Substitutions in a nanobody against a YCII-related domain-containing protein

Target, a YCII-related domain-containing protein: MLFMLRFYDKPDTFALRQRLLPAHLAWLESRKQSIKLAGSLRAEPDGNPDGACWLVEAENFAGAERCYLDDPFWVEGMRERVEVRSLSKAFDGKVEV

Starting nanobody, numbered sequentially along the chain: EVQLVESGGGLVQPGGSLRLSCAASGYTGVFYIMGWYRQAPGKGREFVAAILSDGSPFYADSVKGRFTISRDNSKNTVYLQMNSLRAEDTAVYYCAARTSSGTGRHYWGQGTQVTVSS

Here is the predicted structure of the unmutated complex.
Amino acid sequence: MLFMLRFYDKPDTFALRQRLLPAHLAWLESRKQSIKLAGSLRAEPDGNPDGACWLVEAENFAGAERCYLDDPFWVEGMRERVEVRSLSKAFDGKVEV
Amino acid sequence: EVQLVESGGGLVQPGGSLRLSCAASGYTGVFYIMGWYRQAPGKGREFVAAILSDGSPFYADSVKGRFTISRDNSKNTVYLQMNSLRAEDTAVYYCAARTSSGTGRHYWGQGTQVTVSS
């Protein structure tokens, strides 16, 4: 079952983000079985990130909520909030991005 | 204003038990998720356990089988029963809570010290 996770970062956290980024990327690599896509979001293409969007494969909503709880960005308090939604693909085929 | 206040920390011998509590004030709803994190001296903060409003629990591998998380939605309180404590469990334990999946805010407590030493 697919889920979309939308993270919103606290303001003025870019320095913290850059300090945590190596640990975060290593953590994401260890989770690529379930976190199928992870990307940072920006209001402008060349601006600083202000959040993230993940596509997560999990059994249910509880599994989707579990998947971020030990992420360095989450545990160090960089994220202000998260939205979790189930996601239905418009088409049944595989999607490459 | 939302406040999370931890209690129940202290000094305990290896193999002992402690029960942490975290009471929330300043919020009239039910928190969607409540949980516990910890930070040992000189280390980053790490996830310990979390519990959804429906009672579904999650645990870090390092504490699974030894710690039990629970909550009382009527009191906006989360508990952590810590059994078979080890020296590596020594840390400041922080309560955390999130109000909803849609527009929810994420809040942190001030922490309570747990020390496991012989």

All structures and outcomes here are model predictions, not experimental results.

1. Nanobody Y32, in CDR1, rests against target helix residue E65. What is the predicted binding consequence of Y32->R? Result: A large improvement, and the substitution is kept. R32 forms a salt bridge with E65, and this charge pairing probably drives the gain. In CDR3, G104 gains a backbone hydrogen bond to target V82 as R98 loses one, and R105 meets target R81.

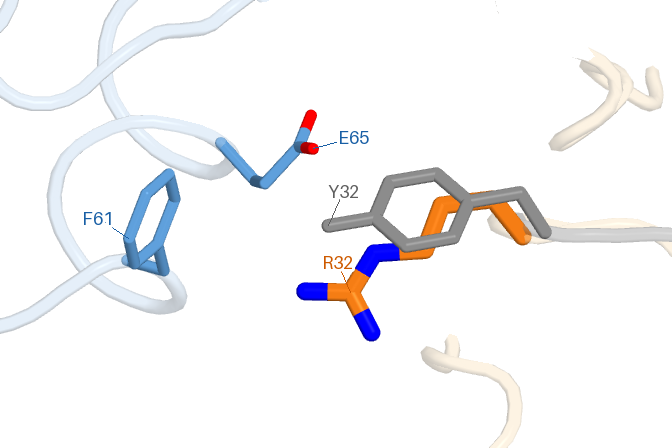
Y32->R near target F61 and E65, with the old side chain gray, the new one orange and target residues blue. Only one of the repeated predictions is pictured each time, with dashes for its possible hydrogen bonds; some don't hold up in repeat predictions, and the text doesn't count them.

2. CDR3 residue S100 has no stable contact with the target. Is S100->R predicted to bind better or worse than the best design so far? Result: Much worse. R100 finds no steady partner either, so the contacts do not explain the drop.

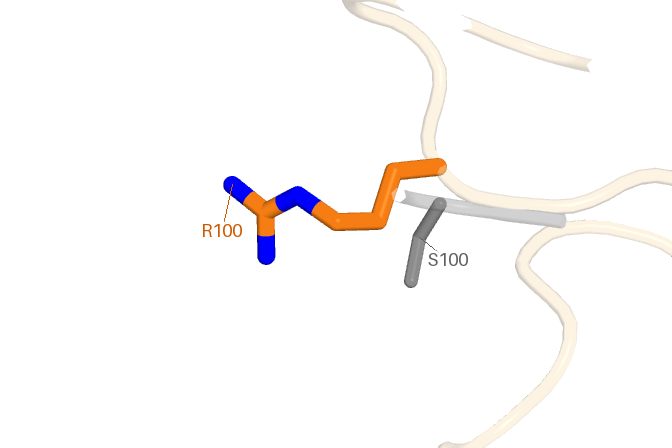
S100->R, with no target residue close enough to draw.

3. I33 in CDR1 touches target E65. In CDR3, R98 pairs with E65, hydrogen-bonds to target Y68 and lies against W74 and V82, while H106 contacts target W74 and the E80 backbone. Is I33->Y + R98->D + H106->L modelled as tighter or looser? Result: Far looser. The mutant cannot be placed confidently. An aspartate facing E65 could repel it, though the substitutions cannot be judged separately.

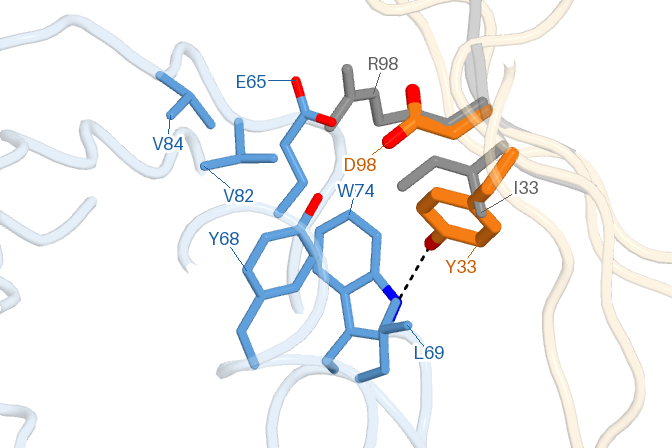
R98->D and I33->Y amid target E65, Y68, L69, W74 and V82.

4. In CDR2, L52 and F58 cover the target helix around A62 and R66, while CDR3 residue T103 grazes target R81 and V82. What net effect is expected from L52->V + F58->T + T103->N? Result: A large loss in binding. V52 touches A62 and R66, T58 keeps only R66, and framework W108 leaves target V75 and G77. The smaller CDR2 side chains may cover the helix less well.

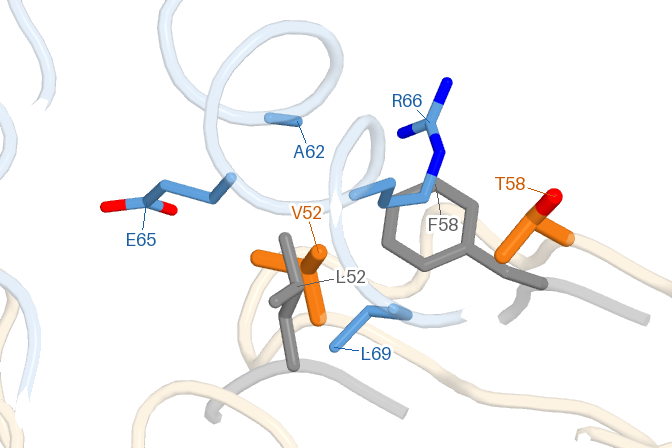
L52->V and F58->T beside target A62, E65, R66 and L69.

5. CDR2 residues S53 and S56 lack steady contacts, and H106 meets target W74 and E80. How does S53->V + S56->E + H106->Q change predicted binding? Result: An improvement, and all three are carried forward. Q106 preserves the histidine's contacts, E56 brushes target A62, V53 has no steady partner, and R105 eases off target R81. These changes do not reveal which substitution helps.

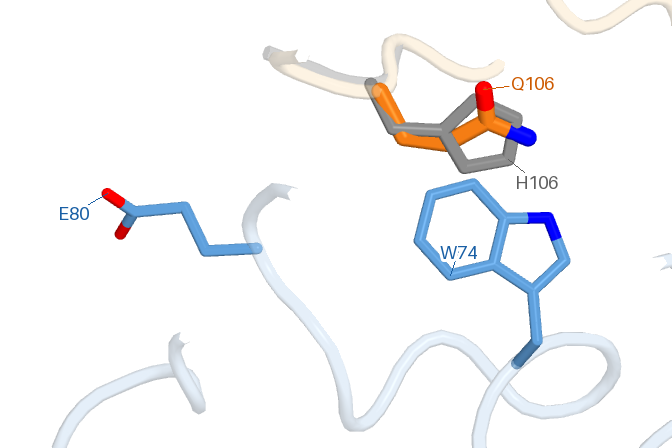
H106->Q beside target W74 and E80.

6. Nanobody E56 only skims target A62. Does E56->W leave modelled binding better or worse? Result: Neither, so E56 stays. Tryptophan also just skims A62, suggesting a tolerant position at the rim. Added contacts from L52, F58 and T103 bring no clear benefit.

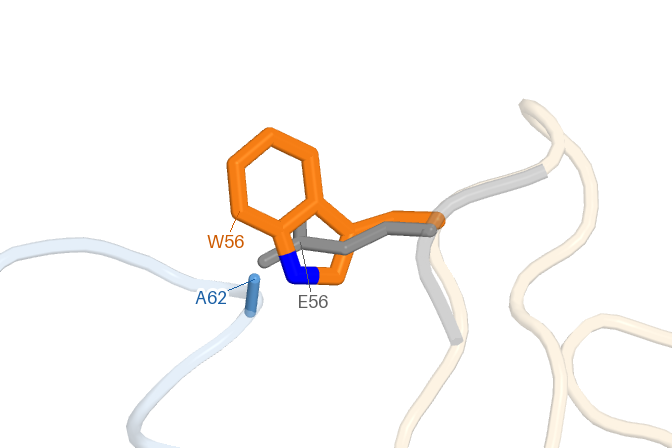
E56->W near target A62.

7. In CDR2, A50 grazes target L69 and L52 sits on target A62, while the backbone of CDR3 residue S101 hydrogen-bonds to target R85. Is A50->Y + L52->R + S101->M predicted to be tighter or looser? Result: Much looser. No reliable binding arrangement emerges. Larger side chains at 50 and 52 may crowd the helix, but no single cause is established.

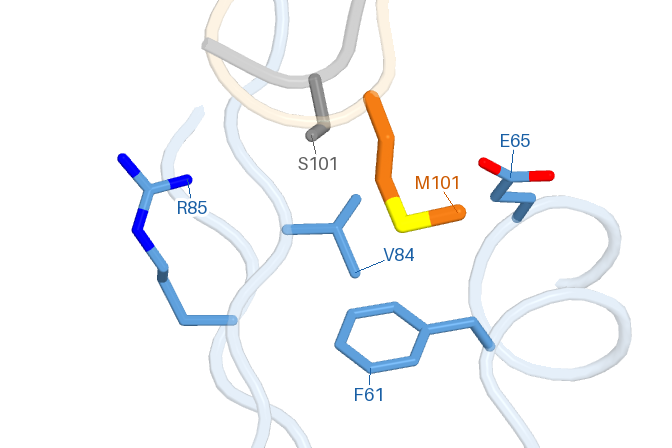
S101->M with target F61, E65, V84 and R85.

8. R32 and I33 both contact target E65, and G104 bonds backbone to backbone with target V82. What is the net predicted effect of R32->K + I33->T + G104->R? Result: A large loss. The model finds no convincing complex. Lysine keeps the charge but may not reproduce arginine's geometry, and R104 could be unwelcome near target R81 and R85.

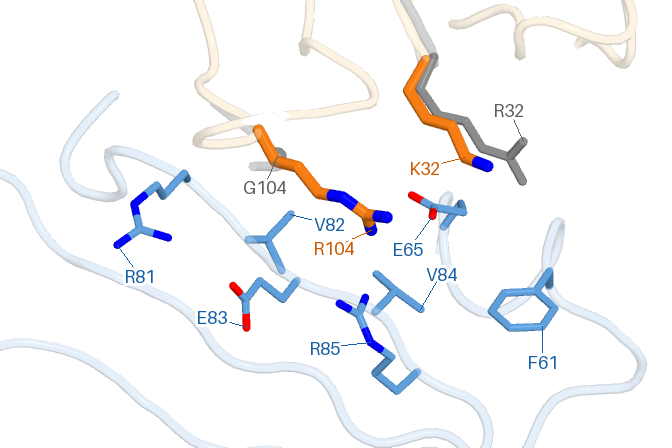
G104->R and R32->K with target E65, R81, V82 and R85.

9. CDR3 residue R105 lightly touches target E80 and R81. What does R105->G do to computed binding? Result: A steep decline. Glycine touches the same residues just as lightly, but nanobody W108 loses target V75 and G77. Extra flexibility may unsettle this end of CDR3.

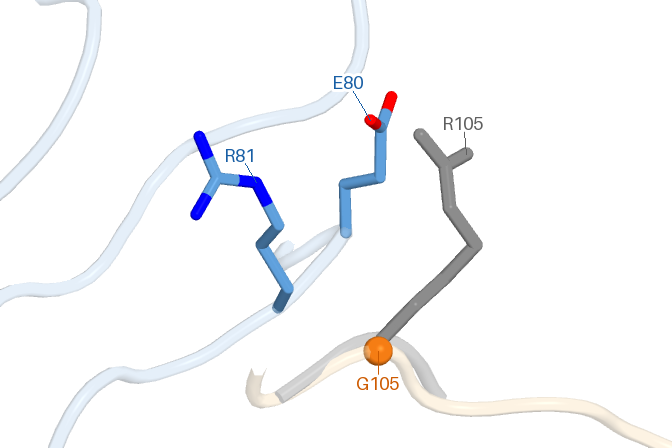
R105->G beside target E80 and R81.

10. F58 lies against target R66, the S101 backbone bonds to target R85, and R105 skirts target E80 and R81. Is F58->E + S101->T + R105->H expected to bind better or worse? Result: Far worse. E58 makes a salt bridge with R66 and H105 packs against E80 and R81, but T101 loses the R85 bond. The new charge pair may not make up for the missing aromatic ring.

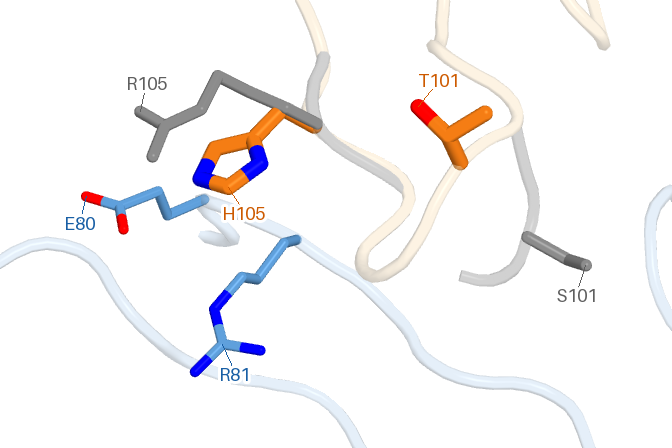
S101->T and R105->H near target E80 and R81, with the old binder laid onto the new pose.

11. T103 makes glancing contact with target R81 and V82. Is T103->N alone modelled as tighter or looser? Result: Neither, and T103 is retained. N103 grazes only R81, which R105 now rests against. This tolerance suggests that the CDR2 substitutions caused the loss in mutant 4, although the background has since changed.

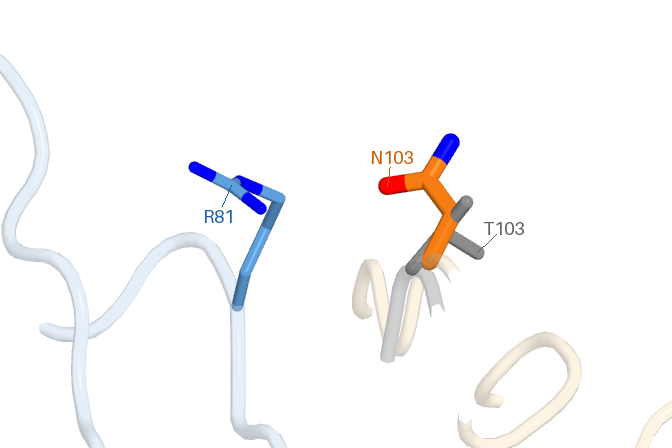
T103->N next to target R81.

12. F58 contacts target R66, R98 engages target E65, Y68, W74 and V82, and R105 brushes target E80 and R81. What net effect is predicted for F58->T + R98->K + R105->Y? Result: A large loss. K98 keeps the arginine's contacts, T58 still meets R66, and Y105 packs against E80 and R81, while W108 loses target G77. Removing the ring at 58 is again a suspect, though it is not isolated.

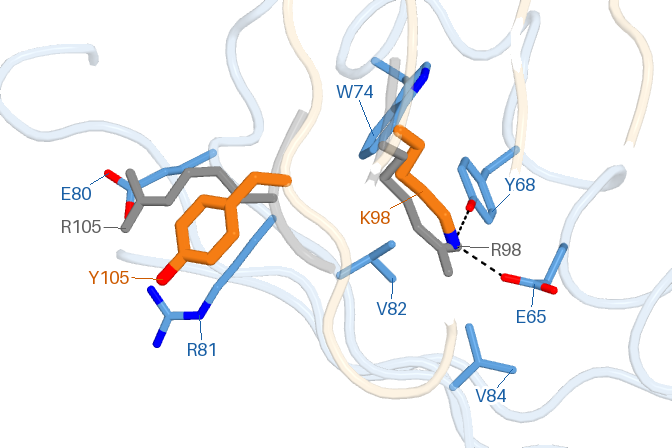
R98->K and R105->Y with target E65, Y68, W74, E80, R81 and V82.

13. Neither Y59 in CDR2 nor T99 in CDR3 steadily touches the target. What is the predicted consequence of Y59->F + T99->S? Result: An improvement, and both are kept. F59 grazes target R66, and S99 still has no partner. F58 gains target L69 and the T103 backbone bonds to target R81, so the pair may act indirectly by settling the loops.

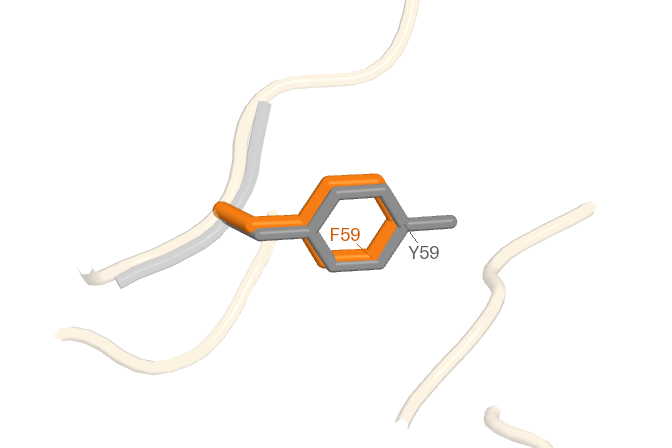
Y59->F, with no target residue close enough to draw.

14. Nanobody S100 still has no stable contact. On this background, is S100->R predicted to bind better or worse? Result: Neither, so serine stays. R100 again finds no partner. The contrast with mutant 2 suggests that its effect depends on the surrounding sequence.

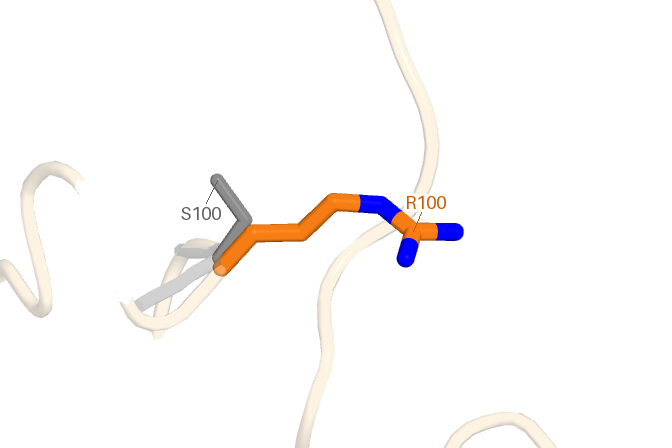
S100->R, with no target residue within drawing range.

15. S101 now only brushes target E83 and R85. Is S101->D computed to be tighter or looser? Result: About equal, and it is not adopted. D101 makes no steady contact, not even with R85, so those light touches probably matter little.

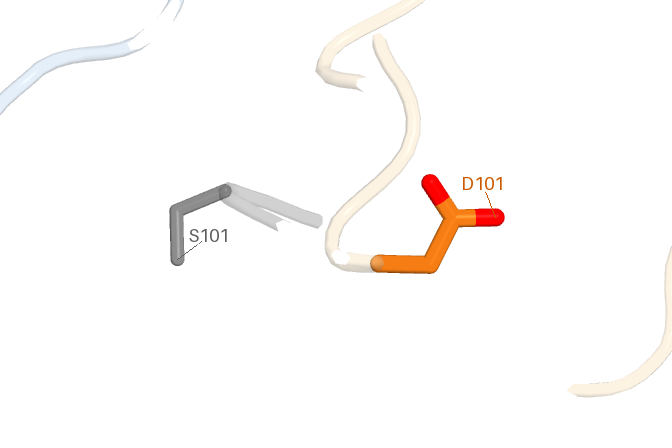
S101->D with the old binder laid onto the new pose and no target residue close enough to draw.

16. F58 spans target A62, R66 and L69, and G104 holds the target V82 backbone. What net effect is expected from F58->I + G104->P? Result: A large loss. The mutant's placement is uncertain. Proline lacks the amide hydrogen that backbone pairing can require, and isoleucine lacks the flat ring, so either could be responsible.

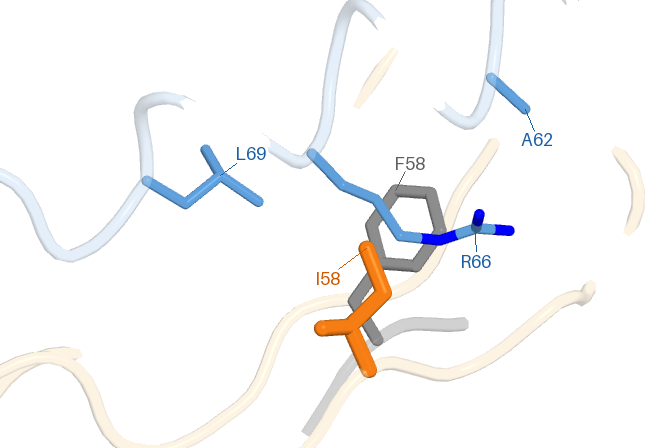
F58->I beside target A62, R66 and L69.

17. R32 and R98 each form a salt bridge with target E65, and R98 also reaches target Y68, W74 and V82. How does R32->Y + R98->Y affect predicted binding? Result: A large decline. No dependable complex is modelled, probably because E65 loses both positive partners.

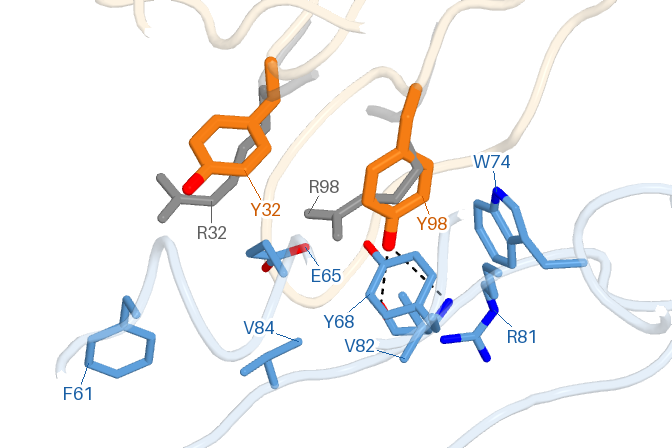
R98->Y and R32->Y around target E65, Y68, W74 and V82.

18. I33 touches target E65, F58 covers target A62, R66 and L69, and G104 pairs with target V82. Is I33->R + F58->M + G104->Y predicted to bind better or worse? Result: Much worse. R33 bonds to E65 and Y68, and Y104 keeps the V82 pairing while reaching target E83 and R85. However, M58 loses A62, R98 stops packing against W74 and V82, and T103 loses its R81 bond. The bulky newcomers may displace more useful contacts than they add.

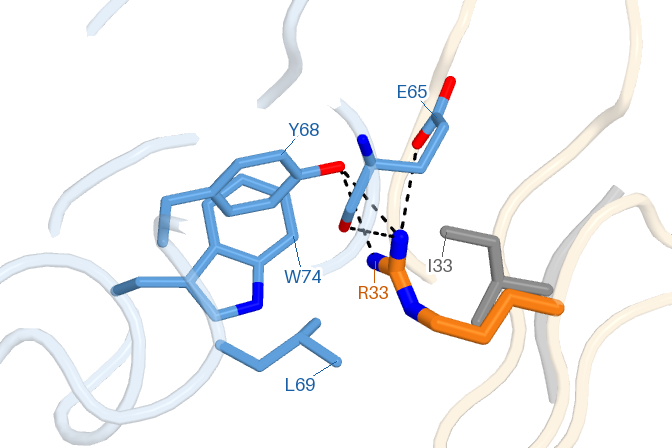
I33->R among target E65, Y68, L69 and W74.

The best design overall is mutant 13, which carries Y32->R + S53->V + S56->E + Y59->F + T99->S + H106->Q and is predicted to bind far better than the start: EVQLVESGGGLVQPGGSLRLSCAASGYTGVFRIMGWYRQAPGKGREFVAAILVDGEPFFADSVKGRFTISRDNSKNTVYLQMNSLRAEDTAVYYCAARSSSGTGRQYWGQGTQVTVSS

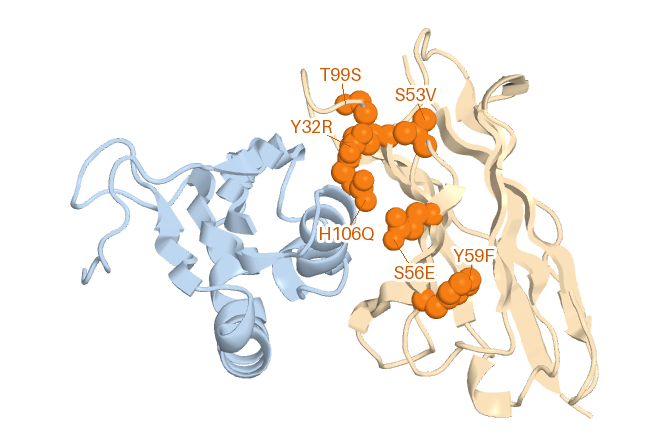
The final complex, with the target pale blue, the nanobody pale orange and side chains that differ from the start as orange spheres.

What does this target want from a binder? The predictions favor positive charge at target E65, supplied by nanobody R32 and R98, with the clearest evidence for R32. They favor nonpolar cover of the helix at target A62, R66 and L69, here from L52, F58 and F47. CDR3 residues T103, G104 and Q106 hydrogen-bond through their backbones to target R81, V82 and E80, while framework Y37, R45 and W108 hold the region of target W74 to G77. Nanobody positions 56, 101 and 103 tolerate the single substitutions tried.

The predictions disfavor glycine at nanobody position 105. Every mutant replacing I33, L52, F58, R98 or G104 also fares much worse, though always with other substitutions present. Extra contacts or salt bridges do not by themselves ensure better predicted binding.